The target is a bacterial 5-hydroxyisourate hydrolase, an enzyme of uric acid breakdown. Its site combines a helix bearing hydrophobic and basic side chains, an exposed stretch of β-sheet, and neighbouring loops.

Target sequence: MLRLLKERVGHQPEGELVVAAGEQHKITLIRLRKLFQFEASFWHKVSQITTHVLDTSIGSPGKGICIKLKKQINHQWQTISLGITNDDGRIADLLPPGIELQAGHYQMCFDTGTYFSTNNILGFYPEVTIDFTTFDQTHYHIPLLINPYGYTTYRGS

The starting design is a three-helix minibinder of 65 residues: QSWLENLVDIIERYGSLSVLQEILEILQFRLRDYGDSMSEPVRKFFRRMIEIVQELIQEASAAQQ

Folding the sequences together gives this model.
Amino acid sequence: MLRLLKERVGHQPEGELVVAAGEQHKITLIRLRKLFQFEASFWHKVSQITTHVLDTSIGSPGKGICIKLKKQINHQWQTISLGITNDDGRIADLLPPGIELQAGHYQMCFDTGTYFSTNNILGFYPEVTIDFTTFDQTHYHIPLLINPYGYTTYRGS
Amino acid sequence: QSWLENLVDIIERYGSLSVLQEILEILQFRLRDYGDSMSEPVRKFFRRMIEIVQELIQEASAAQQ
């Protein structure tokens, strides 16, 4: 998320652009929320990629961590989803329900650097990127245990 | 919180022009790469999302004026 915050500031030629557009954005976002609620009835299939972040240095969920999911397509990495961990350190699904996961090579990128810096902690890693391969249509849970100087990941269930 | 609600939260908190453009690219690739396996209601849903994200981009660009 630090890169997203930097991009917000760096791409705004007149410093307050995002603030000035914020009220109109809220109106437009209400239309987007209504679309999701109106269309939710066709979201009946289980989403297949999830994560959970635990901050082992304090024994608490890794709340508010921005995550990018990338897929390798034609030997290139394509960002296919964005998410942010909730109060429990979870993203329930990184893919919309009703879309089948294609087998392939994926990266899950966690903005752990911003997480620690927001909490006034110097972390060693600016981010964590985890490569993994999927072979079928089953559920893939990729948890991350973090502290300022280390991390652990595994395929969960 | 659904994937879609999470996406809206990102837009509300971090929706700069570059973030919106990245979200648009994600939605467009999704429709192109998976469109044939989507039902028509799901395809229409993604087209509507793309239209609304394009409006957000236009709003952000216009505010630079």
């Amino acid at each position: 998320m630090l890169r997203l915050l930097k991009e917000r500031v760096g791409h705004q030629p007149e410093g307050e652009l995002v603030v000035a557009a914020g009220e109109q954005h809220k109106i437009t976002l209400i239309r987007l929320r209504k679309l999701f609620q109106f269309e939710a009835s066709f979201w009946h299939k289980v989403s297949q990629i999830t994560t959970h972040v635990l901050d082992t240095s304090i024994g608490s969920p890794g709340k508010g961590i921005c995550i990018k999911l990338k897929k390798q397509i034609n030997h290139q990495w394509q960002t296919i989803s964005l998410g942010i961990t909730n109060d429990d350190g979870r993203i329930a699904d990184l893919l919309p329900p009703g879309i089948e996961l294609q087998a392939g090579h994926y990266q899950m990128c966690f903005d752990t650097g911003t997480y620690f810096s927001t909490n006034n902690i110097l972390g060693f890693y600016p981010e964590v990127t985890i490569d993994f391969t999927t072979f079928d249509q089953t559920h893939y849970h990729i948890p991350l245990l973090i502290n300022p100087y280390g991390y652990t990941t595994y395929r969960g269930s | 919180q659904s994937w879609l609600e999470n996406l809206v939260d990102i837009i509300e908190r971090y929706g700069s022009l570059s973030v919106l453009q990245e979200i648009l690219e994600i939605l467009q690739f999704r429709l192109r790469d998976y469109g044939d396996s989507m039902s028509e209601p799901v395809r229409k849903f993604f087209r509507r999302m793309i239209e609304i994200v394009q409006e957000l981009i236009q709003e952000a660009s216009a505010a630079q004026q």

Every structure and outcome here is computed, and none has been confirmed by experiment. Each trial makes swaps in the reference, the best design so far.

## Trial 1: D9W and L56Y

Binder Asp9 forms a salt bridge with target Arg33, and binder Leu56 rests on target His25, Thr28 and Leu29. Against the reference, the pair likely loses on predicted binding. Trp9 meets target Ile84 instead, while Tyr56 hydrogen-bonds to His25 but leaves Leu29. The new contacts may not repay the lost salt bridge.

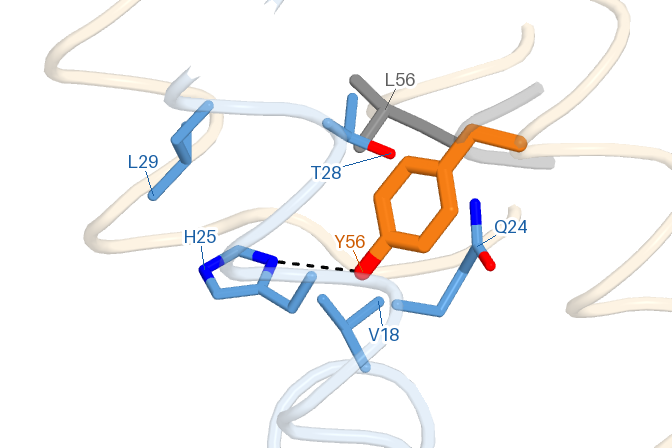
L56Y, with the old side chain gray, the new one orange, and target residues including His25, Thr28 and Leu29 blue. Here and below, any dashes link polar atoms that lie close in one sampled model; only those that persist from model to model count as bonds in the text.

## Trial 2: W3L and G15S

Binder Trp3 lies against target Trp43, Leu94, Leu95 and Pro96 and hydrogen-bonds to Ser81; binder Gly15 has no steady partner. The model expects binding to fall sharply. The variant cannot be placed reliably. Leucine may cover too little surface, or serine may strain the binder's loop.

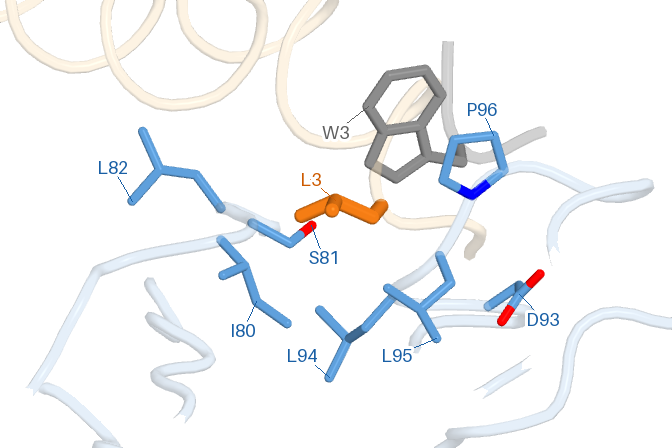
W3L laid onto the earlier pose, near target Ser81, Leu94, Leu95 and Pro96.

## Trial 3: P41T and E59Y

Binder Pro41 grazes target Phe42, while binder Glu59 hydrogen-bonds to target His25 and Thr28. Predicted engagement of the target wanes greatly. No dependable complex emerges, so lost hydrogen bonds and a disturbed third helix both remain possible causes.

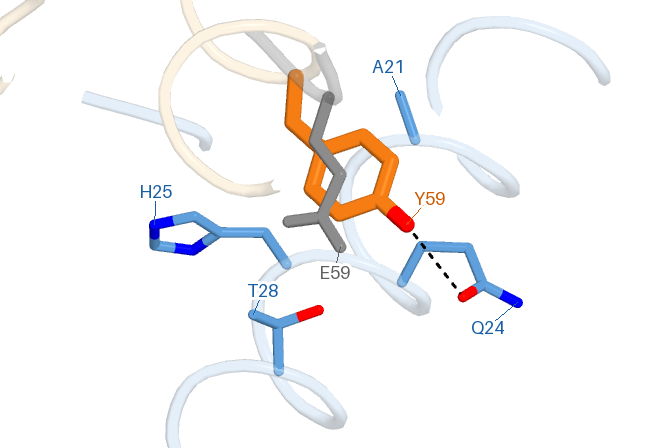
E59Y beside target Gln24, His25 and Thr28.

## Trial 4: D9E and S18N

Binder Asp9 pairs with target Arg33, and binder Ser18 brushes target Glu7. Under these swaps, interaction is predicted to be disfavoured. Asn18 reaches target Arg8, but Glu9 hardly meets Arg33. The charge is conserved, which suggests that this salt bridge also depends on side-chain length.

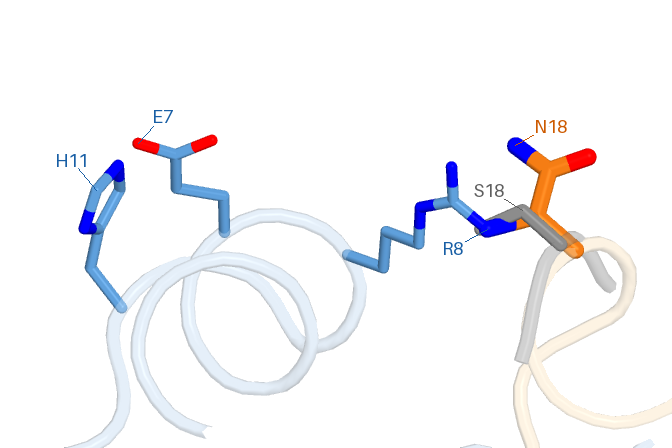
S18N near target Glu7, Arg8 and His11.

## Trial 5: M49W and I52W

Binder Met49 and Ile52 both touch target Leu32, and Ile52 also meets target Arg31 and Leu35. Against the reference, the pair likely loses heavily on modelled binding. The binder's placement becomes uncertain; two bulky rings may be too much for closely fitted helices.

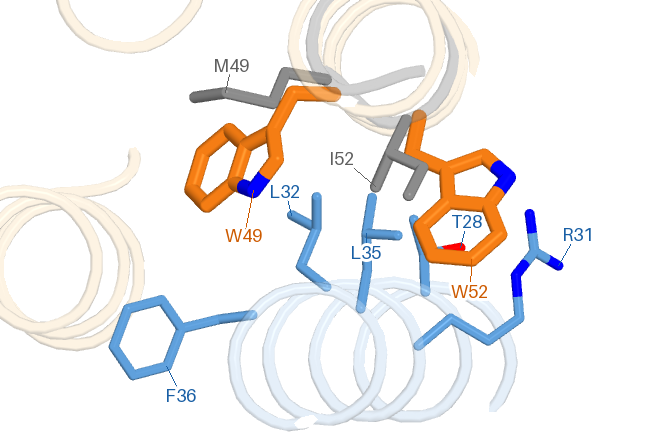
M49W and I52W facing target Arg31, Leu32 and Leu35.

## Trial 6: W3F and L4F

Binder Trp3 hydrogen-bonds to target Ser81 beside a hydrophobic loop, and binder Leu4 touches target Phe36 and Trp43. The model expects binding to fall. Phe3 loses that bond but gains a backbone one to target Asp93, while Phe4 adds target Pro97. Binder Asn6 also lets go of target Ile84. Neither swap can be blamed alone.

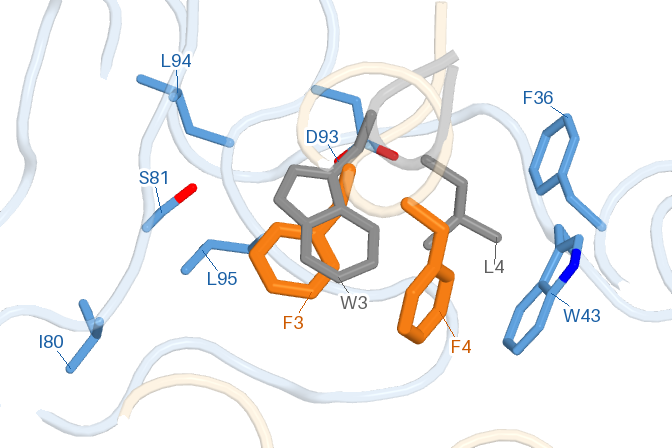
W3F and L4F among target Phe36, Trp43, Ser81 and Asp93.

## Trial 7: F46I and Q64Y

Binder Phe46 sits against target Pro96, and binder Gln64 skims target Glu14. Computed engagement wanes steeply. There is no trustworthy structure to inspect, though aromatic rings stack well on proline and isoleucine may be a poor substitute.

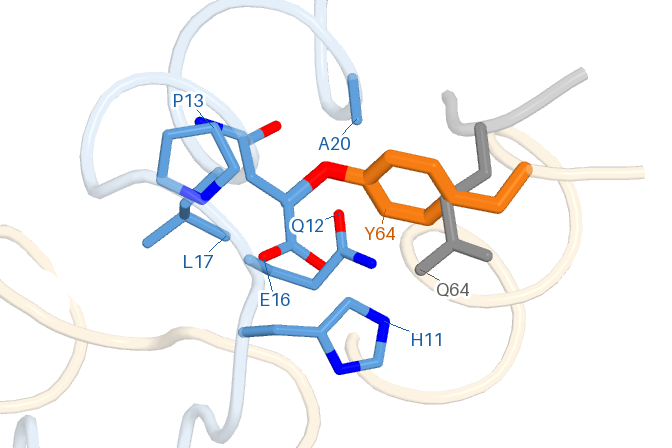
Q64Y near target Pro13, Glu16 and Leu17.

## Trial 8: L4F and R30W

Binder Leu4 contacts target Phe36 and Trp43, while binder Arg30, on the second helix, touches target Ile99. Interaction is predicted to be strongly favoured, and this variant becomes the reference.

Phe4 keeps the same partners. Trp30 spreads across target Ile80, Leu95, Pro96 and Ile99 and hydrogen-bonds to the Ile80 backbone. An indole offers a broad nonpolar face plus an NH donor, which plausibly suits this patch better than a charged arginine. The contacts point to R30W, although it is never tested alone.

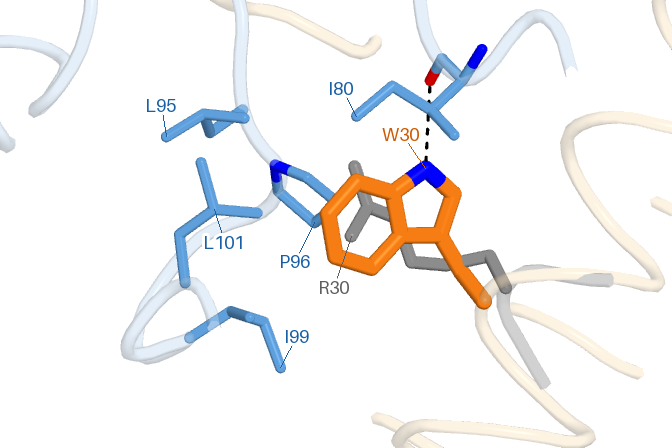
R30W among target Ile80, Leu95, Pro96 and Ile99.

## Trial 9: E12V and Y34F

Binder Glu12 pairs with target Arg33; binder Tyr34 touches target Ile99 and hydrogen-bonds to the backbone of target Gln102. Against the new reference, the pair likely loses on predicted binding. Val12 still touches Arg33 and Phe34 still touches Ile99, but both polar links disappear, probably explaining the cost.

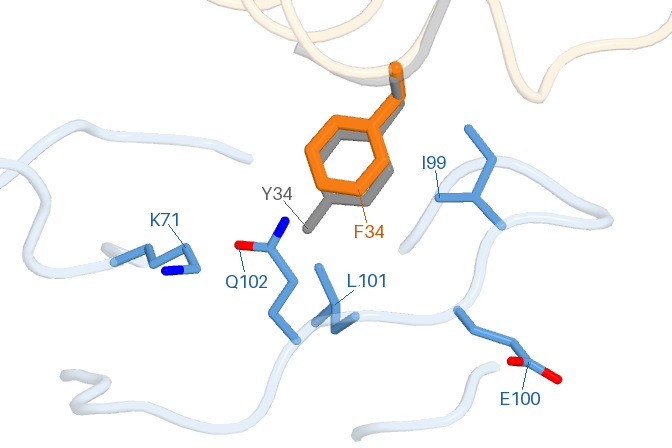
Y34F beside target Ile99 and Gln102.

## Trial 10: E12R and I26L

Binder Glu12 bridges to target Arg33, and binder Ile26 lies along the target strand from Thr79 to Leu82. Binding is expected to fall. Arg12 puts a positive charge beside Arg33, binder Asp9 loses its bridge too, and Leu26 drops target Ser81. Repulsion is a plausible cause, perhaps with a poorer strand fit.

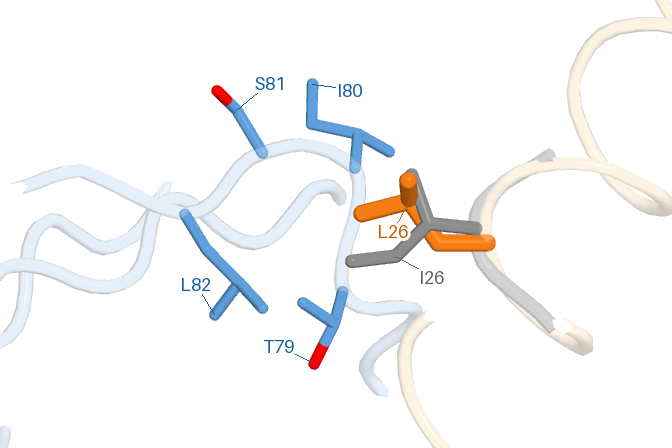
I26L along target Thr79, Ile80, Ser81 and Leu82.

## Trial 11: Q1M and E22K

Binder Gln1 grazes target Ala92 and Asp93. Binder Glu22 forms a salt bridge with target Lys68 and a hydrogen bond with target Thr79. Modelled engagement wanes sharply. Met1 remains peripheral, whereas Lys22 loses both interactions, making the charge reversal the likelier cause.

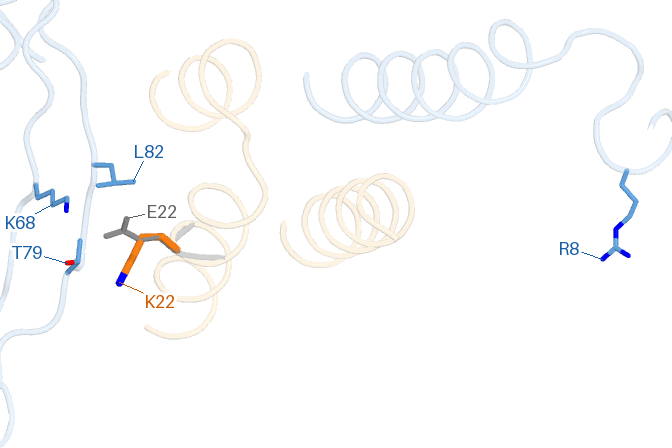
E22K near target Lys68, Thr79 and Leu82.

## Trial 12: Y14L and S16Y

Binder Tyr14 nestles among target Met1, Leu2, Leu5 and Ile84, while binder Ser16 brushes target Val9 and Leu17. Under these swaps, interaction is expected to be disfavoured. Leu14 retains only Leu2, and Tyr16 finds no lasting partner. Leucine seems too small to span the cluster.

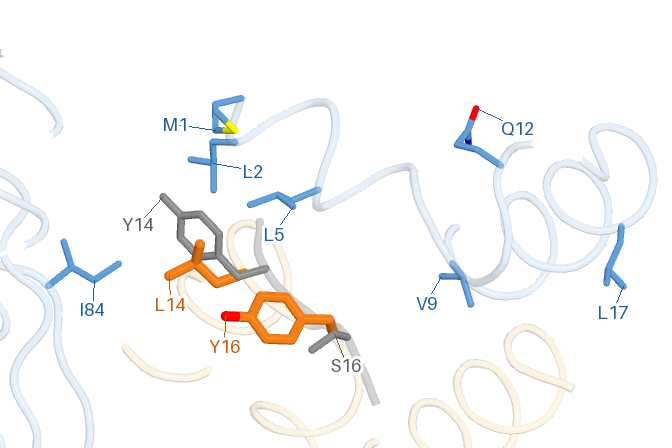
Y14L and S16Y with target Met1, Leu2, Leu5, Val9, Leu17 and Ile84.

## Trial 13: E22H and F29M

Binder Glu22 holds target Lys68 and Thr79, and binder Phe29 covers target Ile73, Gln78 and Ile80. Against the reference, the pair likely loses on computed binding. His22 hydrogen-bonds to the backbone of target Leu5 and Glu7 but abandons Lys68, and Met29 keeps only Ile80. Binder Ile23 and Ile26 also shed strand contacts, suggesting that the salt bridge helps seat the second helix.

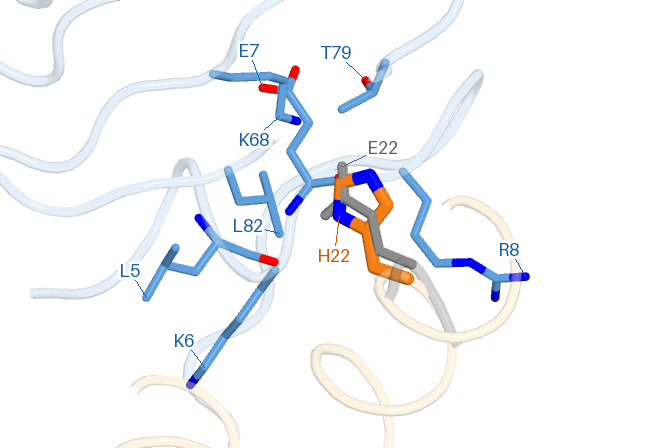
E22H near target Leu5, Glu7, Lys68 and Thr79.

## Trial 14: Y14V and D33Q

Binder Tyr14 spans the target's N-terminal residues and Ile84; binder Asp33 only skims target Ile73. The model expects binding to fall. Neither new side chain makes steady contact, again suggesting that position 14 benefits from a large ring.

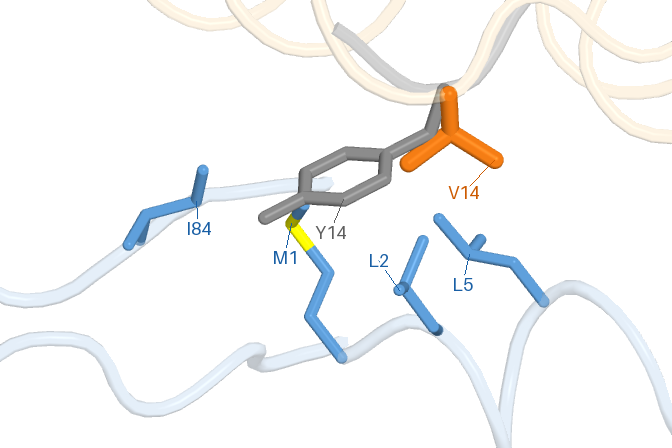
Y14V with target Met1, Leu2, Leu5 and Ile84.

## Trial 15: Q1S and F29N

Binder Gln1 lightly contacts target Ala92 and Asp93, and binder Phe29 rests on target Ile73, Gln78 and Ile80. Predicted engagement persists about unchanged, and the reference stays. Ser1 remains marginal and Asn29 keeps only Gln78. Either the ring contributes little, or gains elsewhere compensate, such as a hydrogen bond from binder Trp3 to the Ile80 backbone.

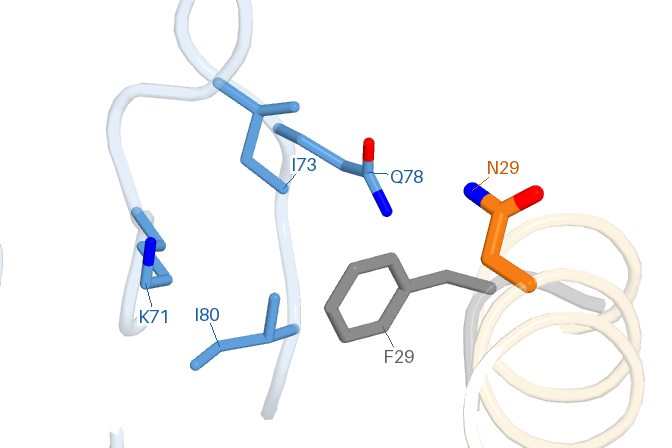
F29N beside target Ile73, Gln78 and Ile80.

## Trial 16: W3F and V8T

Binder Trp3 hydrogen-bonds to target Ser81 and lines the target loop from Asp93 to Pro96; binder Val8 touches target Leu32 and Arg33. Interaction is predicted to be favoured, and both swaps join the reference.

Phe3 lies against Ser81, Leu94, Leu95 and Pro96 of the target, and its backbone hydrogen-bonds to that of Asp93. Thr8 keeps valine's partners and adds target Phe36, while binder Leu7 reaches target Leu82. The first helix may be settling more snugly. Since W3F is also part of the losing pair in trial 6, the gain may come from Thr8 or depend on Trp30, which shares the same target loop.

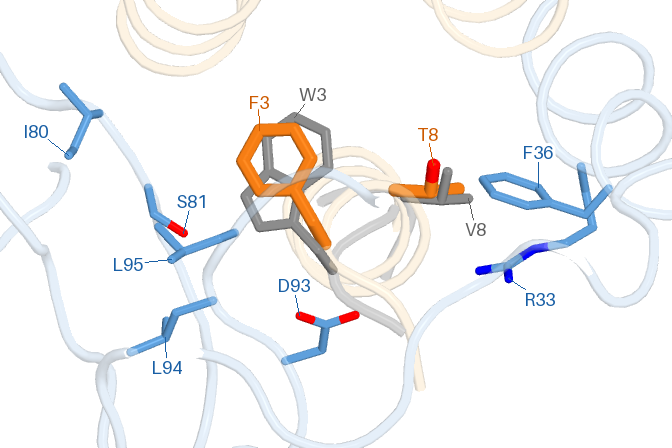
W3F and V8T with target Arg33, Phe36, Ser81, Asp93 and Leu95.

## Trial 17: E22D and V42A

Binder Glu22 links target Lys68 and Thr79, and binder Val42 touches target Phe42 and Pro97. Predicted engagement wanes. Asp22 has no steady partner, apparently falling short despite its charge, and Ala42 exchanges valine's contacts for target Trp43. Either shortening could contribute.

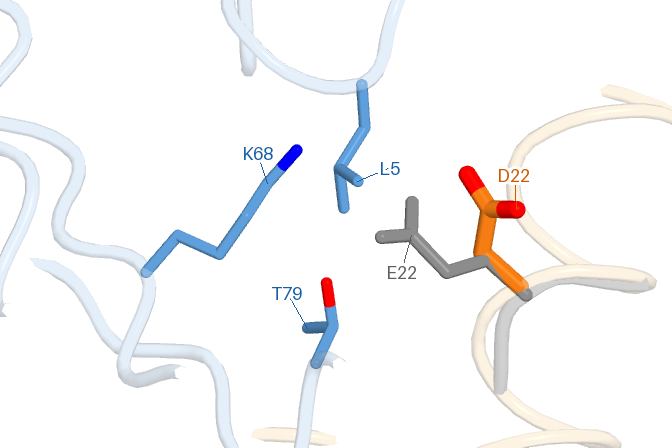
E22D near target Leu5, Lys68 and Thr79.

## What the target wants

The best design comes from trial 16 and carries W3F, L4F, V8T and R30W. Its interface is confidently modelled, and its predicted binding is far better than the starting design's.

Final sequence: QSFFENLTDIIERYGSLSVLQEILEILQFWLRDYGDSMSEPVRKFFRRMIEIVQELIQEASAAQQ

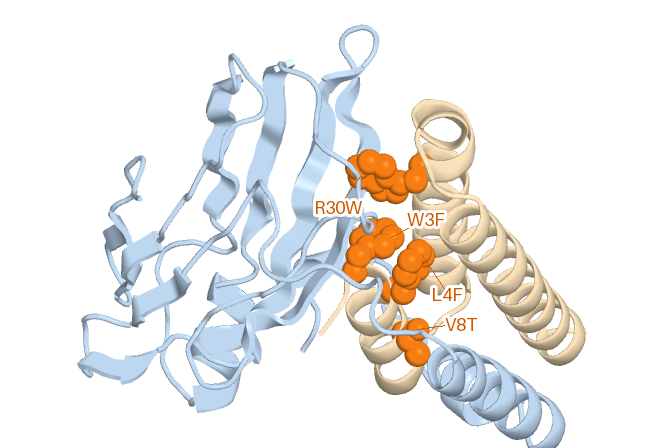
The final complex, with the target pale blue, the binder pale orange, and side chains that differ from the start as orange spheres.

The predictions favour aromatic residues around the target's Leu95 and Pro96: tryptophan at binder position 30, where it also bonds to the strand backbone, and phenylalanine at 3 and probably 46. Binder Phe4 and Thr8 extend this surface onto target Phe36, and binder Tyr14 appears worth keeping. Because swaps come in pairs, each preference is an inference.

Around that core, the predictions favour acids of matched length: binder Asp9 and Glu12 facing target Arg33, Glu22 reaching target Lys68, and probably Glu59 beside target His25 and Thr28. Medium hydrophobic residues at binder positions 49, 52 and 56 suit the target helix, while positions 1 and 29 look more tolerant. The predictions argue against removing or reversing those negative charges, shrinking position 14, putting leucine at 3, or crowding 49 and 52 with tryptophans.